User: The target is ClpS, the adapter of the ATP-dependent Clp protease, from Pseudobdellovibrionaceae. My binder is a nanobody.

Target sequence: MTRTGIETEDQIQEQTTKPKMFVVFVHNDPVTPRGFVVEVLTRYFQKNAEQATQIMMTAHTQGMGAVGVYTLEIAETRSSIANQYAREQGFPLHFSVQEEDQK

Starting nanobody: QVQLQESGGGLVQAGGSLRLSCAASGRTSSINAIGWFRQAPGKEREFVAAIRLSSGSTKYVDSVKGRFTISRDNSKNTVYLEMNSLKPEDTAVYYCGALNLPVRSLTNIGYYSYWGQGTQVTVSS

The predicted pose of the binder on its target:
Amino acid sequence: MTRTGIETEDQIQEQTTKPKMFVVFVHNDPVTPRGFVVEVLTRYFQKNAEQATQIMMTAHTQGMGAVGVYTLEIAETRSSIANQYAREQGFPLHFSVQEEDQK
Amino acid sequence: QVQLQESGGGLVQAGGSLRLSCAASGRTSSINAIGWFRQAPGKEREFVAAIRLSSGSTKYVDSVKGRFTISRDNSKNTVYLEMNSLKPEDTAVYYCGALNLPVRSLTNIGYYSYWGQGTQVTVSS
Repeated sequence: MTRTGIETEDQIQEQTTKPKMFVVFVHNDPVTPRGFVVEVLTRYFQKNAEQATQIMMTAHTQGMGAVGVYTLEIAETRSSIANQYAREQGFPLHFSVQEEDQK
Repeated sequence: QVQLQESGGGLVQAGGSLRLSCAASGRTSSINAIGWFRQAPGKEREFVAAIRLSSGSTKYVDSVKGRFTISRDNSKNTVYLEMNSLKPEDTAVYYCGALNLPVRSLTNIGYYSYWGQGTQVTVSS
């Protein structure tokens, strides 16, 4: 009789919840130049010029724009790096992370 | 990128019907869902109905269930909102939005990246 016969890796994995997904938002502000927003989206979120411009314009017109959907680790890492870069360049540009709605 | 054009709004008496259209053009292959939202004077824009273009699955706000039907044109980038049994409280500017993110929710306005100019619907009592 082995203790492993009661709990297996498959049973443990079946009991865990599926990974949550997170949306990164970029927030509008009155200081940050539009071109810098496009640069950050291109550089840190792998957006092409058309995608980055649309996200920037959505943030400008709606107050915030959805950047993409990621796992928590990726969302937090990319947002943290982008926020740090913005601060280093002297801008208040802000990226936030929110768990996606399930409904 | 993606452009959206609403049409079909107007003035109608309570109990009447209207059909709104949302025509999408540009890079429409990236659109995952089309949603209708409405904004009454002095209120925030609220979710009305949406359709996921891959599956055809739909969502409705409770207040319009049984009265409104969202649908899409076959092989075309046009989405319709058929509004029946209209009430004065349905009076609003109706906007269509396009969702191009791989998200499960169709009802979160913050997930929609492209918007039309809006079309006025006025329901007189």

What is the site like?

Expert: It combines strand residues such as Val23, Phe25 and Val69, a helix bearing Gln54 and Thr58, and an acidic stretch at Glu100 and Asp101. The nanobody binds mainly through CDR3 in the model. Numbering runs sequentially along each chain, without an antibody scheme. All structures and binding effects here are computed, not measured.

User: I need a binder at least as good as the start. Does N32K clear that bar? CDR1's Asn32 makes no steady target contact.

Expert: Yes, it is predicted to surpass it, and N32K carries forward. Lys32 makes no lasting contact either, so the interface doesn't explain the gain.

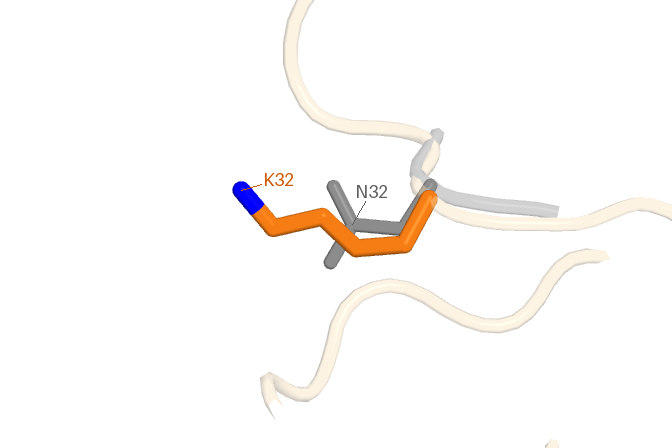
N32K, with no target residue close enough to draw; close-ups show old side chains in gray, new ones in orange and target residues in blue. Each close-up shows one of several predicted models, with close polar atoms joined by dashes; a bond that most other predictions lack is treated as absent in the text.

User: Would L101S+Y114L be a gain or a loss? In CDR3, Leu101 rests on target Val69, and Tyr114 on target Gln54.

Expert: A large predicted loss, with no reliable binding position. Both side chains shrink, possibly removing packing, but their effects can't be separated.

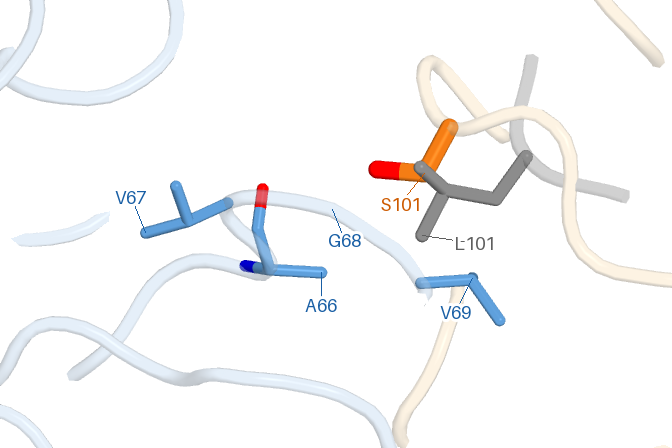
L101S near target Ala66 and Val69.

User: Would L101M+S113Q outcompete the best design so far? Leu101 touches target Val69, while the backbone of CDR3's Ser113 hydrogen-bonds to target Gln54 and Thr58.

Expert: Plausibly not; they look evenly matched in the predictions, so neither replacement stays. Met101 also reaches target Val23, Ala66 and Gly68, and Gln113 adds a bond to Ala66's backbone. Binder Tyr111 loses packing against target Asp101, perhaps offsetting this.

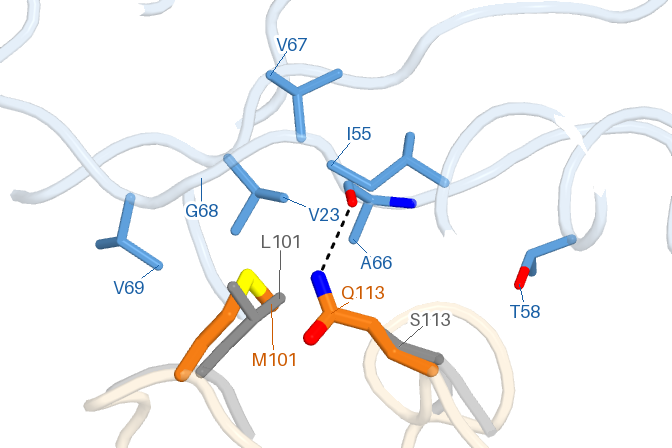
L101M+S113Q with target Val23, Thr58, Ala66 and Val69.

User: Does V103I+T107G at least match the best design so far? In CDR3, Val103 grazes target Val23, Val69 and Glu100, and Thr107 brushes target Lys103.

Expert: No, it is predicted to fall short. Ile103 sits against Val69 and Glu100, while Gly107 has no steady partner. Glycine may loosen the loop, though either replacement could be responsible.

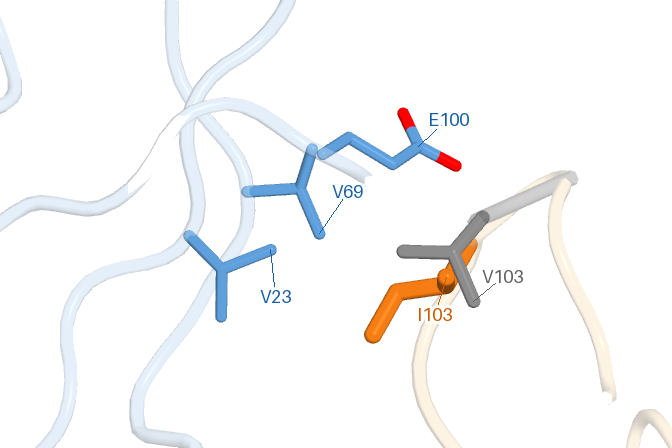
V103I with target Val23, Val69 and Glu100.

User: Is N108Q a gain or a loss? CDR3's Asn108 hydrogen-bonds to target Asp101.

Expert: A large computed loss. Gln108 only skims Asp101, and a new backbone bond from binder Gly110 to target Ala66 doesn't compensate. The extra methylene probably puts the amide out of position.

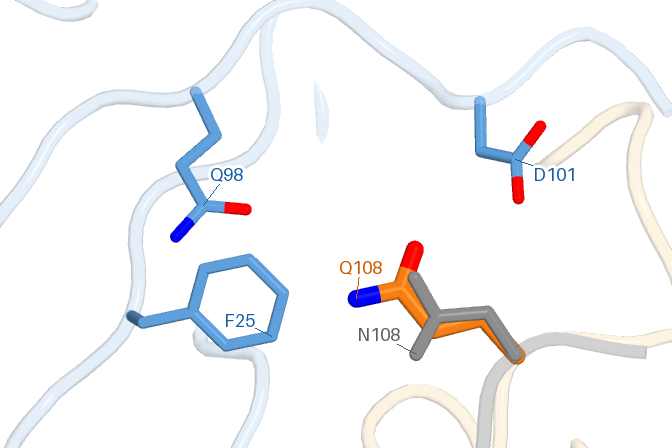
N108Q with target Phe25, Gln98 and Asp101.

User: Would L101I+Y111W outcompete the best design so far? Leu101 contacts target Val69. CDR3's Tyr111 lies against target Val23, Phe25 and Asp101, and hydrogen-bonds to Asp101's backbone.

Expert: No, it is predicted to lose badly, and no convincing complex emerges. Tryptophan is bulkier and lacks tyrosine's hydroxyl, while isoleucine branches nearer the backbone than leucine. Either could spoil the fit.

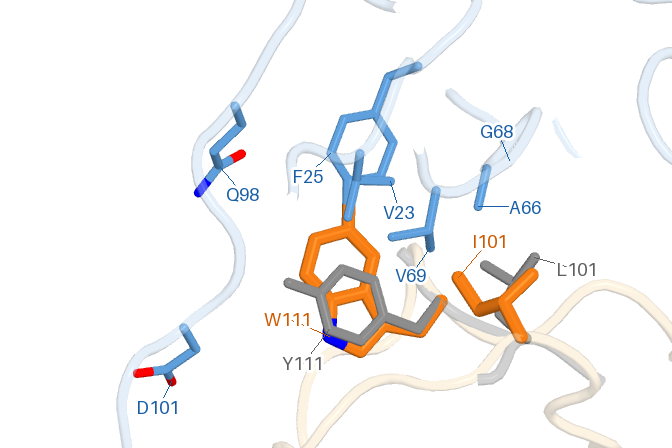
L101I+Y111W with target Val23, Phe25, Val69 and Asp101.

User: Does S105F+Y111M meet the bar? Tyr111 has those same contacts. CDR3's Ser105 touches target Asp101 and Lys103, bonding to the latter's backbone.

Expert: No, it falls far short in the predictions, without a dependable pose. Both hydroxyls disappear, along with the ring at 111, and phenylalanine may crowd a polar spot. Neither replacement is isolated.

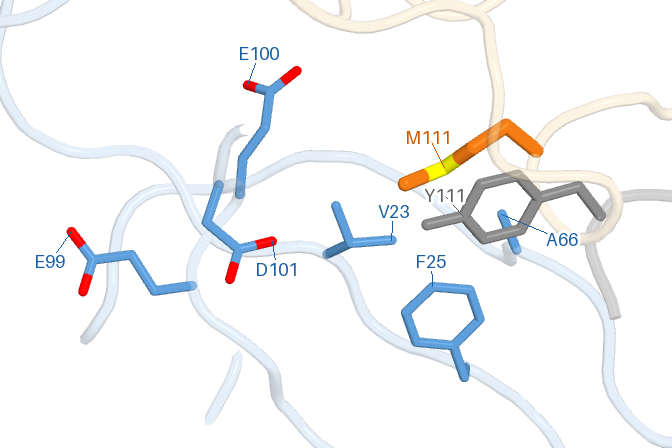
Y111M with target Val23, Phe25 and Asp101.

User: Would S113D help or hurt? Ser113 has its backbone bonds to target Gln54 and Thr58.

Expert: It is predicted to hurt. Both bonds survive, but binder Tyr111 stops packing against target Asp101. A carboxylate may be costly to shield from water beside this helix.

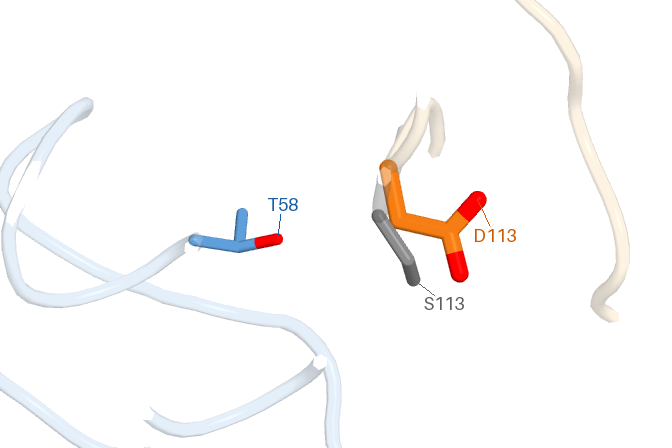
S113D beside target Thr58.

User: Would V103S outcompete the best design so far? Val103 lightly touches target Val23, Val69 and Glu100.

Expert: No, it is expected to lose heavily, and its placement becomes uncertain. Despite its light contact, valine may cover the nonpolar patch or shape the loop in a way serine cannot.

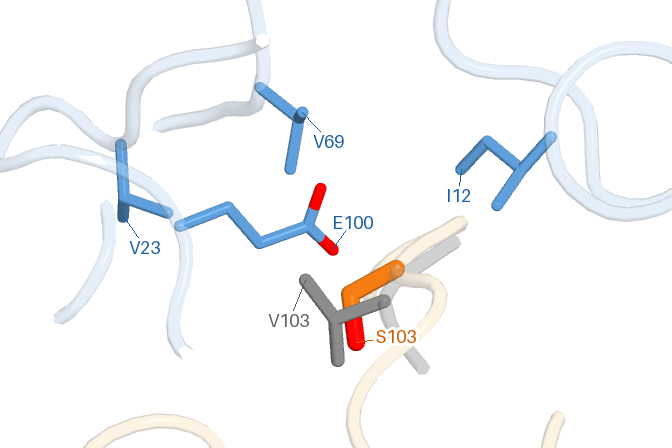
V103S with target Val23, Val69 and Glu100.

User: Does L101F+R104K clear the bar? Leu101 leans on target Val69. CDR3's Arg104 makes a salt bridge and a backbone bond with target Glu100, hydrogen-bonds to target Gln102, and lies near the target's positive Lys18.

Expert: No, it is predicted to be far worse, with no trustworthy docking. Lysine keeps the charge but offers fewer hydrogen bonds; alternatively, the phenylalanine ring may not fit.

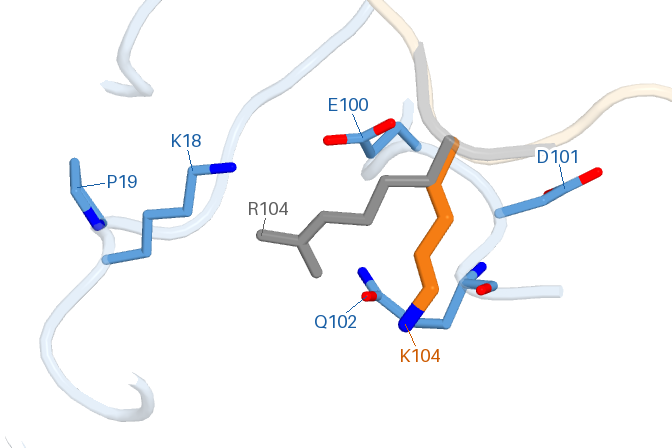
R104K laid onto the earlier design's pose, with target Lys18, Glu100 and Gln102.

User: Is R104G alone a gain or a loss, given those bonds from Arg104 to target Glu100 and Gln102?

Expert: A large predicted loss, leaving the binding position unresolved. Glycine removes every side-chain interaction and frees the backbone, and both effects may contribute.

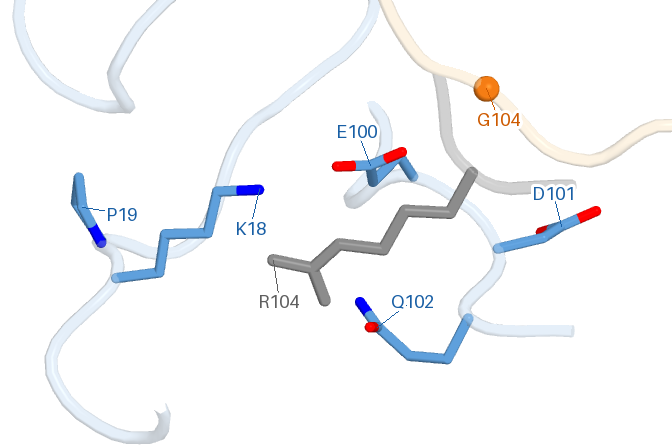
R104G laid onto the earlier design's pose, with target Lys18, Glu100 and Gln102.

User: Would G110H+S113V outcompete the best design so far? CDR3's Gly110 brushes target Phe25 and Ala66, and Ser113's backbone bonds to target Gln54 and Thr58.

Expert: Yes, plausibly it would by the predictions, and both replacements join N32K. His110 nestles against target Phe25, Gln62 and Met64, bonds to Met64's backbone, and pairs backbone to backbone with Ala66. Val113 keeps the Thr58 bond but not the Gln54 one, and binder Arg27 loses its salt bridge to target Glu50. Histidine probably fills space that glycine leaves empty, though valine may share the credit.

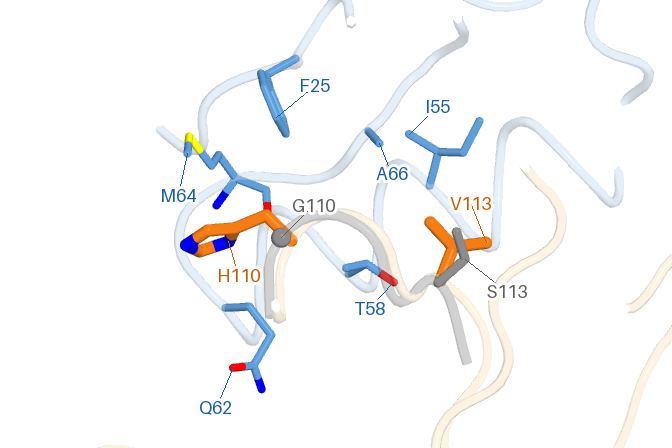
G110H+S113V with target Phe25, Thr58, Gln62, Met64 and Ala66.

User: Is L106I+I109T at least as good as that design? In CDR3, Leu106 has no steady target contact, and Ile109 grazes target Gln62.

Expert: Yes, it is predicted to be better, and both carry forward. Their own contacts hardly change, but binder Val103, Val113 and Trp115 gain packing on target Val69, Thr58 and Gln62 respectively. His110 loses its bond to target Met64. The pair may act indirectly by reseating the loop.

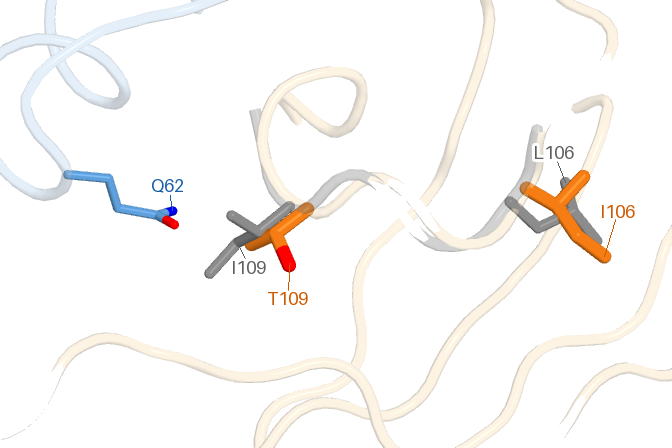
L106I+I109T near target Gln62.

User: Would V113I be a gain or a loss? Val113 now presses against target Ile55 and Thr58, with a backbone bond to Thr58.

Expert: Neither one, as modelled, so valine stays. Ile113 keeps the bond and the Ile55 contact, but packing on Thr58 fades, as does binder Trp115's on target Gln62. The extra carbon seems tolerated without adding anything.

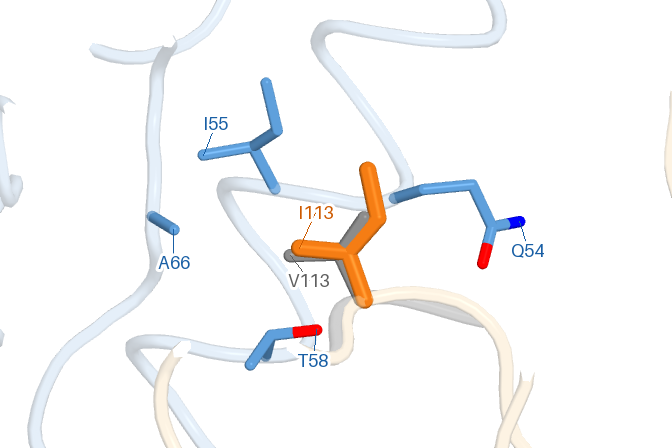
V113I with target Ile55 and Thr58.

User: Would V113P, replacing that same valine against target Ile55 and Thr58, outcompete the best design so far?

Expert: No, it is predicted to lose by a wide margin. Pro113 retains a backbone bond to Thr58 but packs against neither residue. Its rigid ring probably shifts the loop, and new bonds from binder Gln1 and Thr109 to target Glu50 and Gln62 don't make up for it.

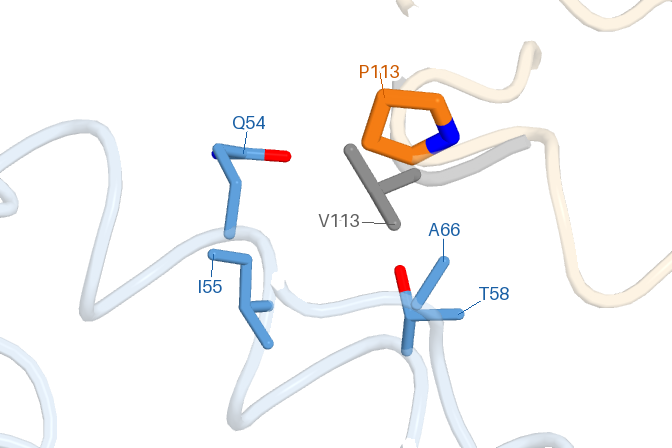
V113P with target Ile55 and Thr58.

User: Does S105D match the best design so far? Ser105 sits against target Asp101.

Expert: No, it is computed to fall far short. Asp105 still touches Asp101, bringing two negative charges together, and binder Val103 loses its packing on target Val69. Repulsion is the likely cause.

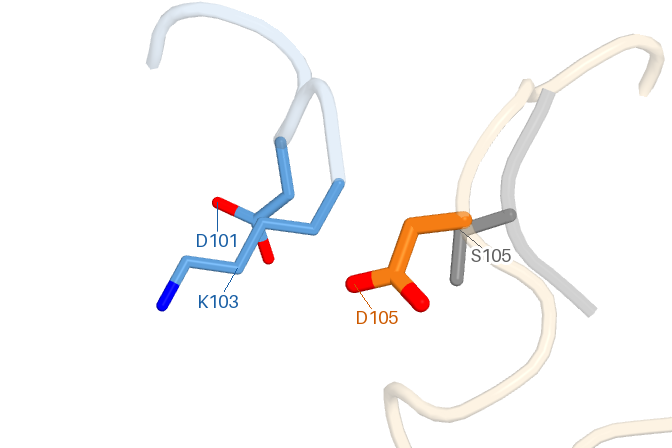
S105D with target Asp101 and Lys103.

User: Would S54I+R104D be a gain or a loss? CDR2's Ser54 has no steady target contact. Arg104 packs against and bonds to target Glu100 and Gln102, including the salt bridge.

Expert: A predicted loss. Ile54 finds no partner. Asp104 keeps the backbone bond to Glu100 but trades the salt bridge for like charges, and loses the Gln102 bond. That probably explains the drop, although the replacements aren't separated. The loss is smaller than with R104G on the earlier design, so charge seems only part of the story.

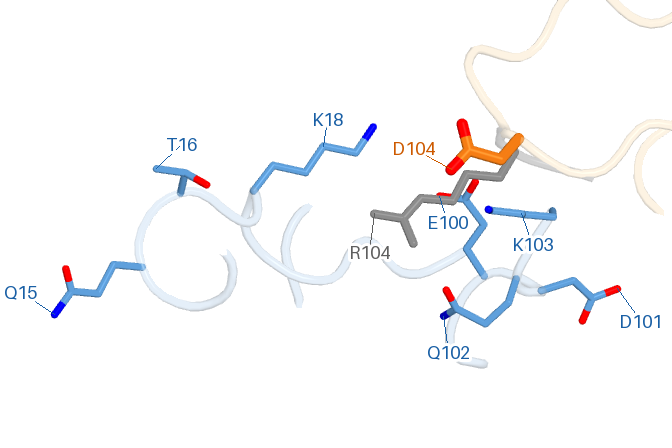
R104D with target Lys18, Glu100 and Gln102.

User: Which design comes out best overall?

Expert: The one with N32K+L106I+I109T+G110H+S113V. It is predicted to bind far better than the start, with a confidently modelled interface.

Final nanobody: QVQLQESGGGLVQAGGSLRLSCAASGRTSSIKAIGWFRQAPGKEREFVAAIRLSSGSTKYVDSVKGRFTISRDNSKNTVYLEMNSLKPEDTAVYYCGALNLPVRSITNTHYYVYWGQGTQVTVSS

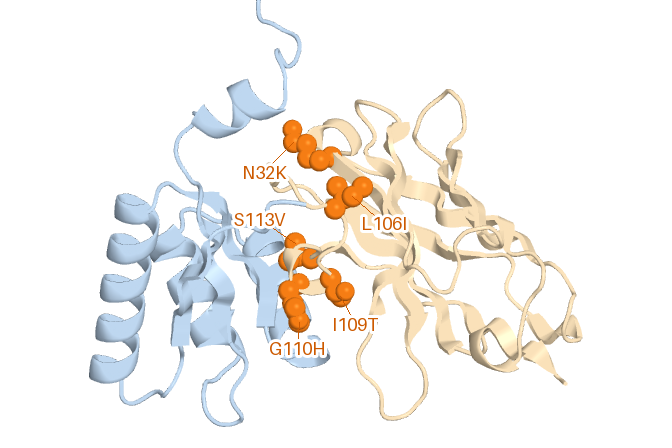
The final complex, with the target pale blue, the binder pale orange and side chains that differ from the start as orange spheres.

User: What does this target want from a binder?

Expert: The predictions favor a CDR3 that serves three surfaces. On the target's strands, they favor nonpolar binder residues Leu101, Pro102 and Val103 over Val69, the ring of Tyr111 against Val23 and Phe25, and His110 against Phe25 and Met64. The evidence at 101, 110 and 111 comes only from paired replacements.

At the acidic stretch, they favor binder Arg104 for target Glu100 and Gln102, with small, neutral Ser105 and the short amide of Asn108 for target Asp101. Against target Ile55 and Thr58, they favor valine or isoleucine at 113. Binder Lys32 and the Ile106 and Thr109 pair also help, apparently indirectly.

They disfavor aspartate at binder positions 104, 105 and 113, glycine at 104, serine at 103, proline at 113, and lengthening Asn108 to glutamine.